Client: A tryptophan, with its broad aromatic ring, sits in a helix near the start of my target, a helix-turn-helix domain-containing protein from Bordetella pertussis.

The target sequence is: MSQADRLRALMRWRGISSQNQLARISGVPQSTIHRILARGDAYAPTRATLERLARALHTTVPWLSDGMLGTSAALCHELGIKHRFTRPYR

My starting minibinder, 67 residues long, is: MLERLKREIEKIFSKRPGLSEKEIKETADKLVEKFIRQGIIPPEMEEYPKRLAEIYFLYLKEEYENQ

Backbone model:
Amino acid sequence: MSQADRLRALMRWRGISSQNQLARISGVPQSTIHRILARGDAYAPTRATLERLARALHTTVPWLSDGMLGTSAALCHELGIKHRFTRPYR
Amino acid sequence: MLERLKREIEKIFSKRPGLSEKEIKETADKLVEKFIRQGIIPPEMEEYPKRLAEIYFLYLKEEYENQ
């Protein structure tokens, strides 16, 4: 599953129907969003771009860029809850 | 969509607050699979929402036990 596939899926999940809408929400140029969707893993967005997209899509940079689930702390941040777990590998 | 998942988790937890960590994982997995079948969650994202659901259940369990 490429970063383009994840970006498409996140847009569907968040109800974002167009690249222009995502561009307005995230502050990322529409042309950059198009390049990600068109080139997938052949294009490496900047960290700043990934952070903006992840915030707009309520996800994490590791998931968006690499399909990695990330840490429990990062997932708690996405959920809007405090991380109180003692098992960091969950 | 995330808020709908969180609300459903809260409903399940209120009925069954004594679930073990293993039961929480199983319940979270089943809930996300249901949402995938209903078209609420795209199937290509299955692992990500399953982990989110599990974490939210564990959070509610921690909050309940620390009252």

Consultant: That is the target's Trp13. None of these binders has been made or assayed, so every structure and outcome is a prediction. Each variant is compared with the parent sequence, the best design so far.

Client: Would Y48S with L58D, both in the binder's third helix, be a step backward?

Consultant: The starting design has no reliable docking position, so I can't assign partners to Tyr48 or Leu58. Yes, predicted binding worsens. Losing two large, mostly nonpolar side chains may be the cost.

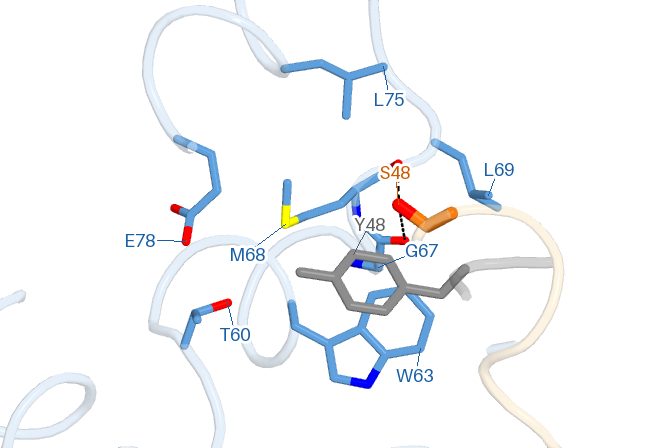
Y48S near target Trp63, Leu69 and Leu75, with the old side chain gray, the new one orange and target residues blue. Only one of the repeated predictions is pictured each time, with dashes for its possible hydrogen bonds; a bond that most other predictions lack is treated as absent in the text.

Client: Would Y48H with L52K, on that same helix, help or hurt?

Consultant: Hurt, by prediction. There are no trustworthy contacts to explain it, though both edits make the helix more polar.

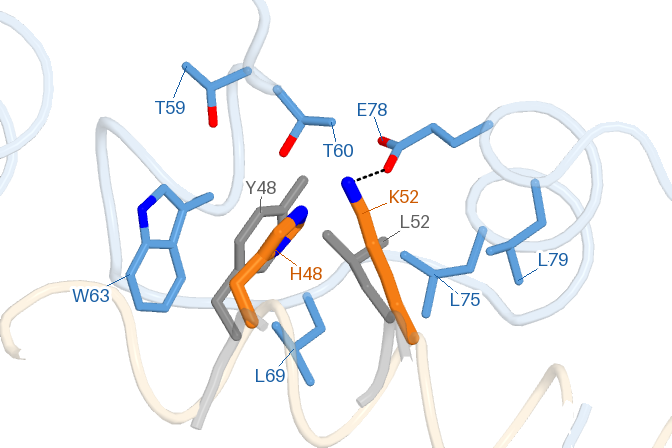
Y48H and L52K near target Trp63, Leu75 and Leu79.

Client: After M1W at the binder's tip, plus L52N and Y59V in the third helix, does it bind more or less avidly?

Consultant: Less avidly, the predictions suggest. Its placement is still uncertain, and I can't separate the three edits.

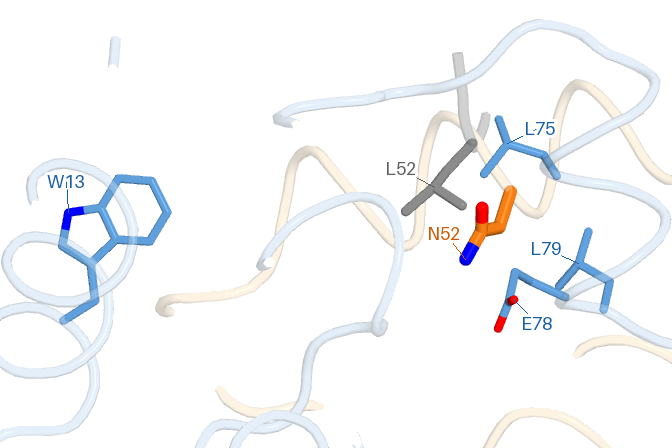
L52N near target Trp13, Leu75 and Leu79.

Client: Any binding penalty from Y48S alone?

Consultant: Yes, a predicted penalty. Serine may be too small to replace the aromatic ring, although no dependable pose shows what is lost.

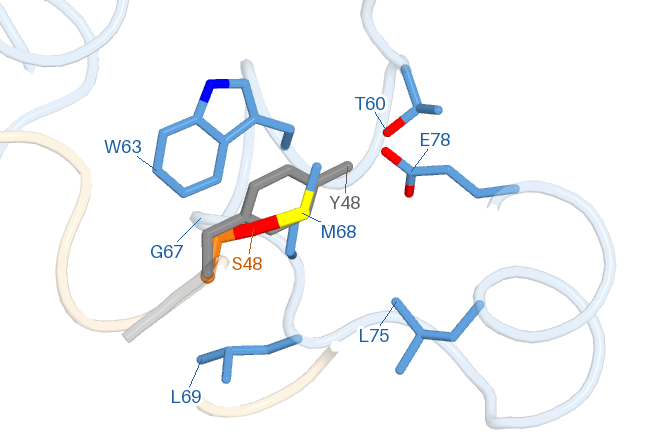
Y48S near target Trp63, Leu69 and Leu75.

Client: Would I36V in the second helix and I55M in the third set the binder back?

Consultant: Yes, modelled binding worsens. Both edits preserve hydrophobic character, and with the docking unresolved, the cause is unclear. The starting design remains the parent sequence.

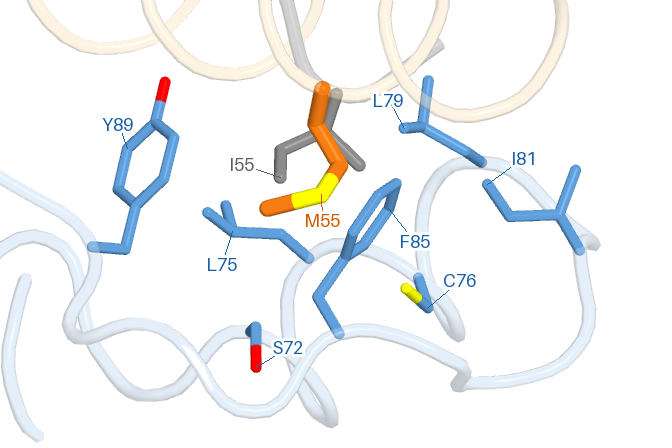
I55M near target Ser72, Leu75, Leu79 and Phe85.

Client: Would L2Y, in the binder's opening loop, help or hurt?

Consultant: Leu2 has no assignable partners. The edit is predicted to help, and this variant becomes the parent sequence. The binder now has a definite pose, with Tyr2 against target Trp13, Arg14, His58, Glu78 and Leu79. It also hydrogen bonds to Arg14 and the backbone of His58. Tyrosine probably suits this partly polar spot because it offers both a ring for packing and a hydroxyl that leucine lacks.

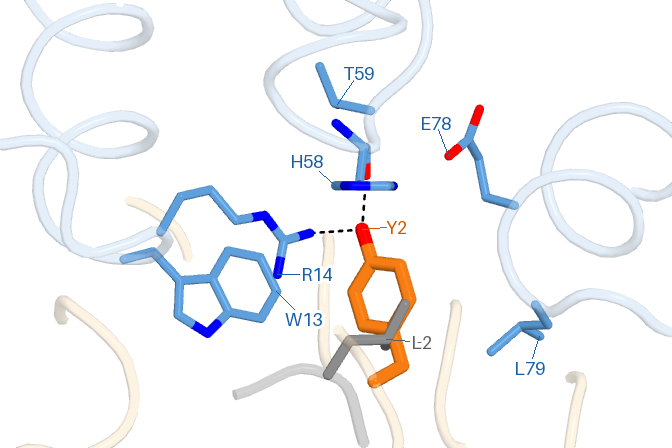
L2Y near target Trp13, Arg14, His58 and Glu78.

Client: After the loop edits Y2E, P42K and E44P, is binding more or less avid?

Consultant: Tyr2 makes the contacts just described. Pro42 rests on target Ala9, Arg12 and Trp13, while Glu44 touches target Met1 and forms a salt bridge with Arg12. Far less avid, by prediction, and the pose becomes uncertain. Stripping away the ring while relocating a proline could disturb both binder loops around target Trp13.

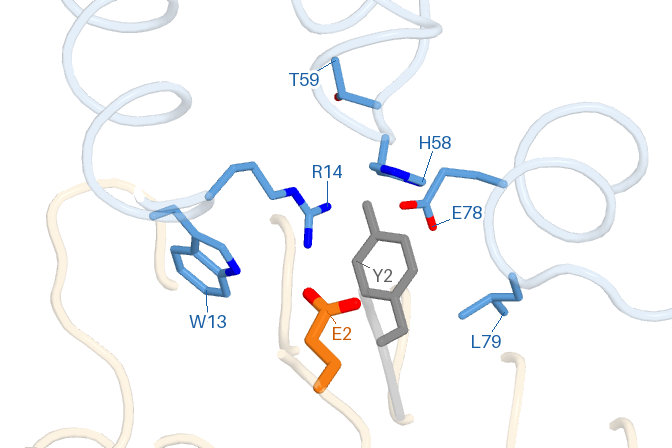
Y2E near target Trp13, Arg14 and His58.

Client: Any penalty from E44D, M45G and E63Q?

Consultant: Glu44 pairs with target Arg12, and its loop neighbor Met45 nestles among target Ala9, Leu10, Trp13 and Trp63. Glu63, in the third helix, pairs with target Arg84. Yes, a large computed penalty, with no reliable docking. Glycine removes a hydrophobic side chain, aspartate shortens an acid's reach and glutamine removes a charge. Any of these could contribute.

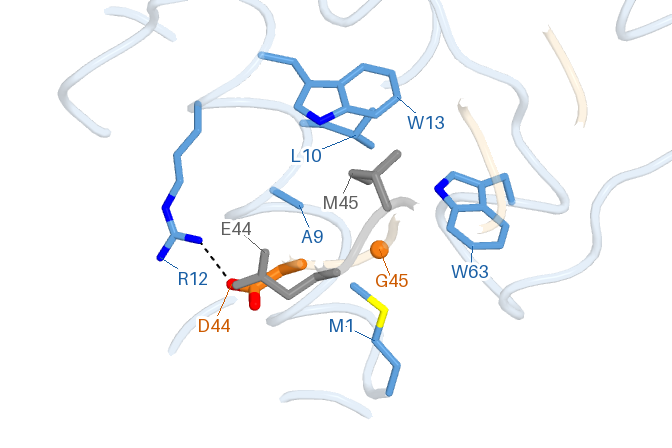
E44D and M45G near target Ala9, Arg12, Trp13 and Trp63.

Client: Would L52A with L58M be a step backward?

Consultant: Along the third helix, Leu52 lies against target Leu75 and Leu79, and Leu58 against target Phe85. Yes, predicted binding worsens sharply, and the binder has no settled position. Alanine may leave a gap beside the two target leucines, but L58M could share the blame.

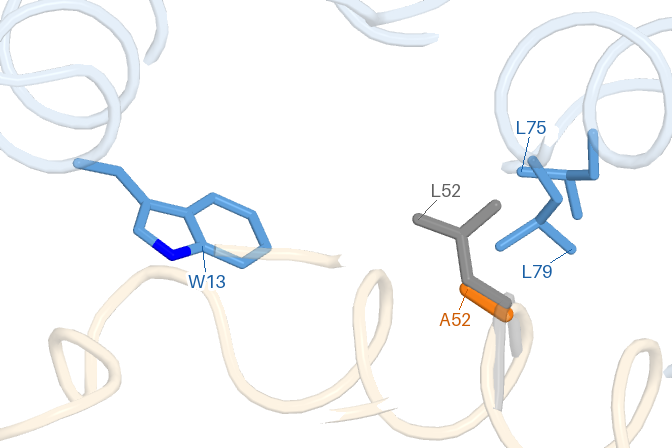
L52A near target Trp13, Leu75 and Leu79.

Client: Would E44D, R51K and E62K help or hurt?

Consultant: Glu44 has its bridge to target Arg12. In the third helix, Arg51 leans on target Leu69 and Leu75, and Glu62 grazes target Arg84 and Phe85. They are expected to hurt badly, leaving no clear pose. The first two edits keep their charge but change reach and shape, while Lys62 might repel target Arg84.

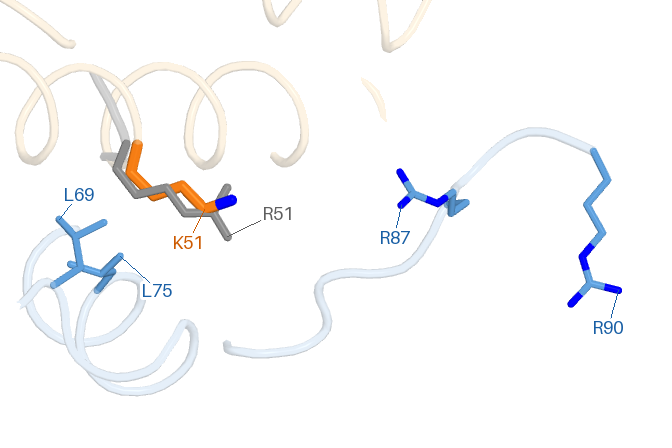
R51K near target Leu69, Leu75, Arg87 and Arg90.

Client: After P49A and Y59F, both in the third helix, does it bind more or less avidly?

Consultant: Pro49 sits against target Trp13, and Tyr59 against target Ile81 and Phe85. Much more avidly, the predictions say, so both edits enter the parent sequence. Ala49 only brushes Trp13, and Phe59 keeps the same partners. Elsewhere, the backbone of binder Ile40 gains a hydrogen bond to target Trp13, and binder Glu47 meets target Leu69. Replacing proline may let the helix and preceding loop settle, while dropping the hydroxyl may suit a nonpolar patch. Neither edit can take sole credit.

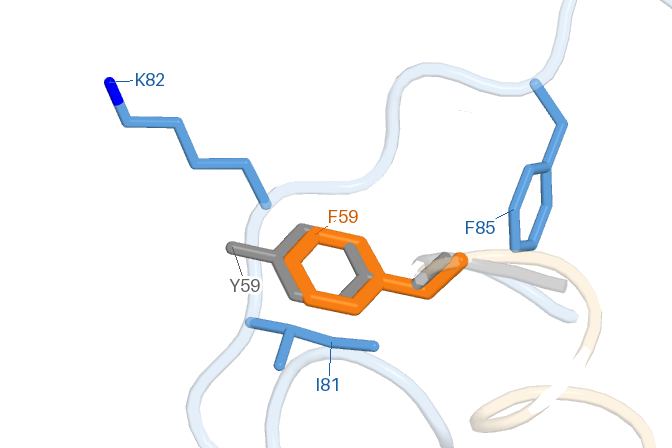
Y59F near target Ile81, Lys82 and Phe85.

Client: Any penalty from M1A with E21I?

Consultant: The binder's Met1 lightly touches target Arg14 and His58. Glu21, in the second helix, forms a salt bridge with target Arg87 and a hydrogen bond with Tyr89. Yes, a heavy predicted penalty, and the docking is no longer dependable. Isoleucine can make neither polar interaction, though trimming the residue beside binder Tyr2 might also matter.

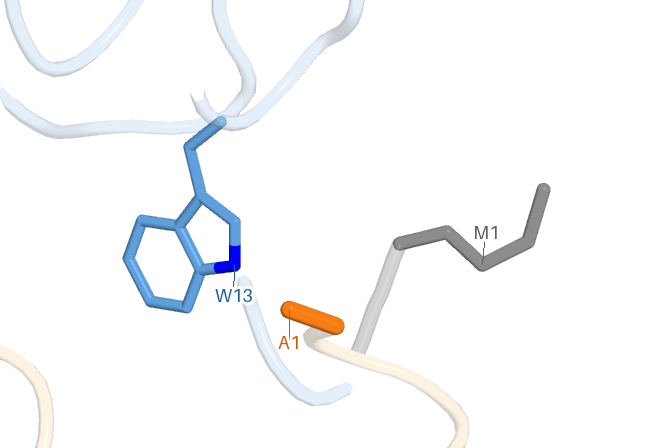
M1A, laid onto the earlier design's pose, near target Trp13.

Client: Would N66D be a step backward?

Consultant: Asn66, at the end of the third helix, just reaches target Arg84. No, in predicted binding it's more like standing still. Asp66 forms a salt bridge with that arginine, and binder Glu62 now rests against it too. The cost of shedding water may offset the attraction. The parent sequence keeps Asn66.

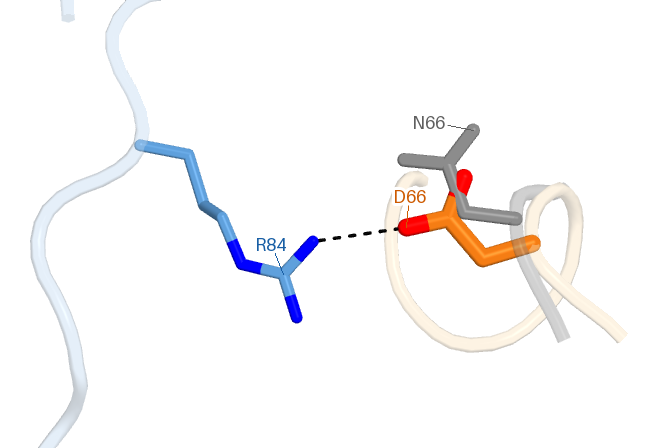
N66D near target Arg84.

Client: Would Y2W help or hurt?

Consultant: Tyr2 fits against target Trp13, Arg14, Glu78 and Leu79, with hydrogen bonds to Arg14 and the His58 backbone. It hurts modelled binding greatly, and no convincing pose remains. Tryptophan is bulkier and lacks the hydroxyl. Since leucine also does worse here, I infer that the site favors tyrosine's particular shape and bonding.

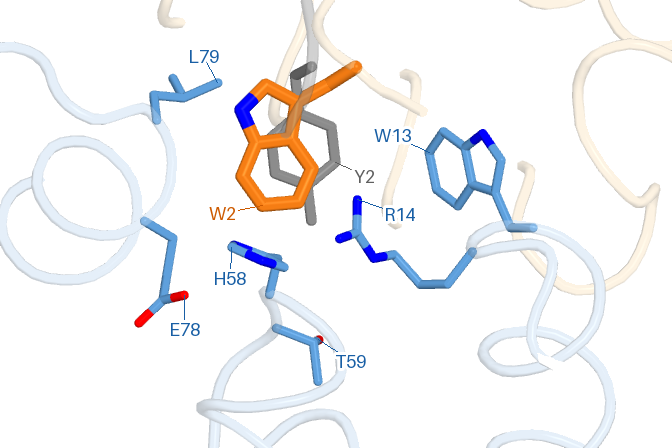
Y2W near target Trp13, Arg14, His58 and Glu78.

Client: After E21K, I55L and E62D, is binding more or less avid?

Consultant: Glu21 bonds with target Arg87 and Tyr89. Ile55 contacts target Ser72, Leu75, Leu79 and Phe85, and Glu62 also lies against Phe85. More avid, by prediction, and all three edits join the parent sequence. Leu55 trades target Leu79 for Cys76, while Asp62 keeps Phe85 and adds a salt bridge to target Arg84. Lys21 has no lasting partner, so the old bonds there appear dispensable in this combination. Binder Tyr2 and Tyr56 also lose target Leu79, and binder Leu58 loses target Tyr89. A better seating of the third helix may outweigh those losses, but no single edit is isolated.

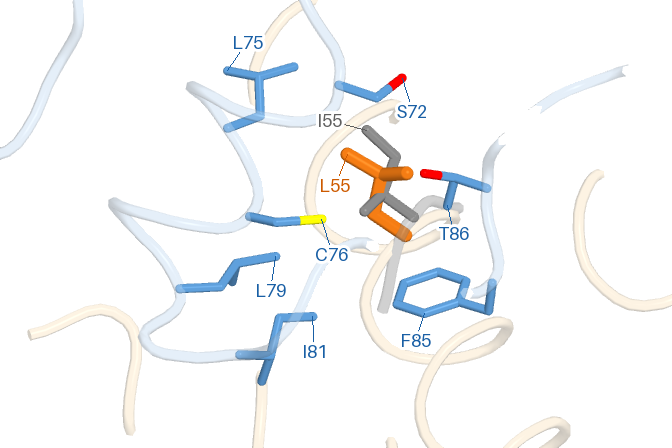
I55L near target Ser72, Leu75, Cys76 and Phe85.

Client: Any penalty from I9V?

Consultant: Ile9, in the first helix, makes no consistent contact with the target. None is predicted, and no bonus either. Valine has no regular partner there, which probably explains it. The parent sequence stays as it is.

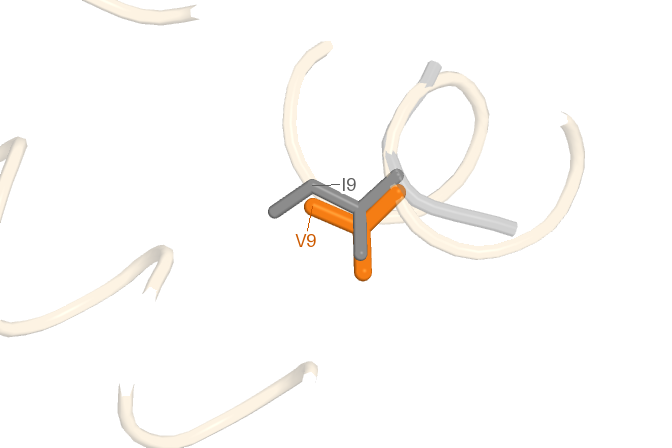
I9V, with no target residue close enough to be drawn.

Client: Would P42V, A49P and F59Y set the binder back?

Consultant: Pro42 rests on target Ala9 and Trp13, Ala49 skims Trp13, and Phe59 meets target Ile81 and Phe85. Yes, computed binding falls steeply, and the placement becomes unreliable. This undoes the earlier favorable pair of edits and also removes a proline that may shape the loop.

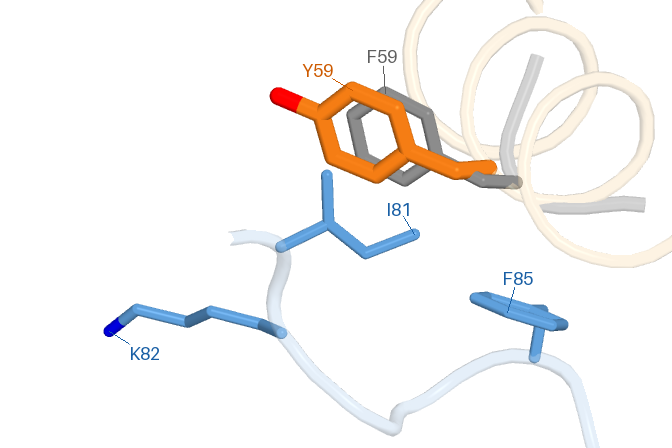
F59Y near target Ile81, Lys82 and Phe85.

Client: Would E44I, R51L and F59A help or hurt?

Consultant: Glu44 touches target Met1 and Ala9 and pairs with Arg12. Arg51 lies along target Leu69 and Leu75 and hydrogen bonds to Ser72, while Phe59 covers target Ile81 and Phe85. They are predicted to hurt severely, with no credible pose. The likely cause is some mix of losing a salt bridge, a hydrogen bond and an aromatic contact.

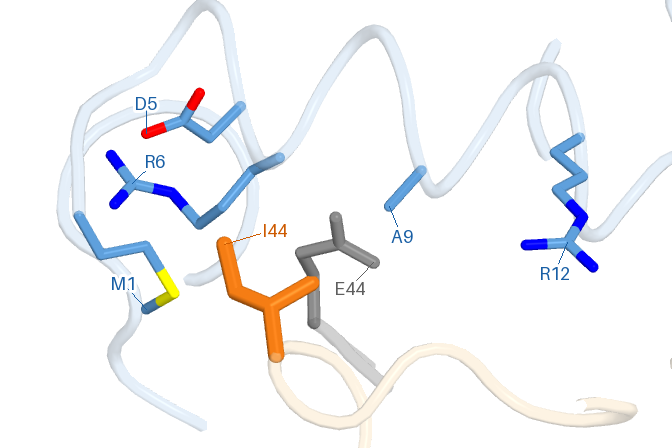
E44I near target Met1, Ala9 and Arg12.

Client: Which design comes out best overall?

Consultant: The one carrying L2Y, E21K, P49A, I55L, Y59F and E62D. Its predicted binding is far better than the starting design's, and its interface is modelled with confidence.

Its sequence is: MYERLKREIEKIFSKRPGLSKKEIKETADKLVEKFIRQGIIPPEMEEYAKRLAELYFLFLKDEYENQ

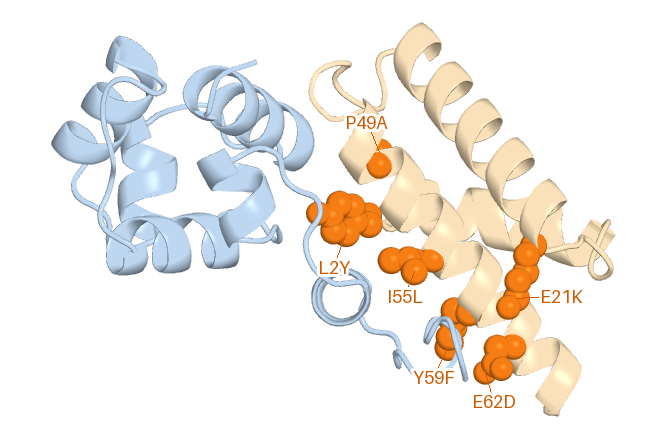
The whole final complex, with the target pale blue, the binder pale orange and side chains that differ from the start as orange spheres.

Client: So what does this target want from a binder?

Consultant: The predictions favor surrounding target Trp13 with binder Tyr2, Ile41, Pro42 and Met45. Tyrosine at position 2 has the clearest support, combining ring packing with hydrogen bonds to target Arg14 and His58.

They also favor a largely hydrophobic face on the third helix. Tyr48 meets target Trp63, Leu69 and Leu75 and hydrogen bonds to Thr59. Leucines at 52, 55 and 58, together with Phe59, cover the target patch formed by Leu75, Leu79, Ile81 and Phe85. Charged side chains complete the interface: Glu44 pairs with target Arg12, Arg51 bonds to target Ser72, and Asp62 and Glu63 pair with target Arg84. An extra acid at 66 brings no predicted gain.

On single-edit evidence, avoid leucine or tryptophan at binder position 2 and serine at 48. More tentatively, because these changes come in groups, the predictions disfavor Pro49 together with Tyr59, small or polar replacements at 45, 52, 58 and 59, and disturbing the acids that face target Arg12 and Arg84.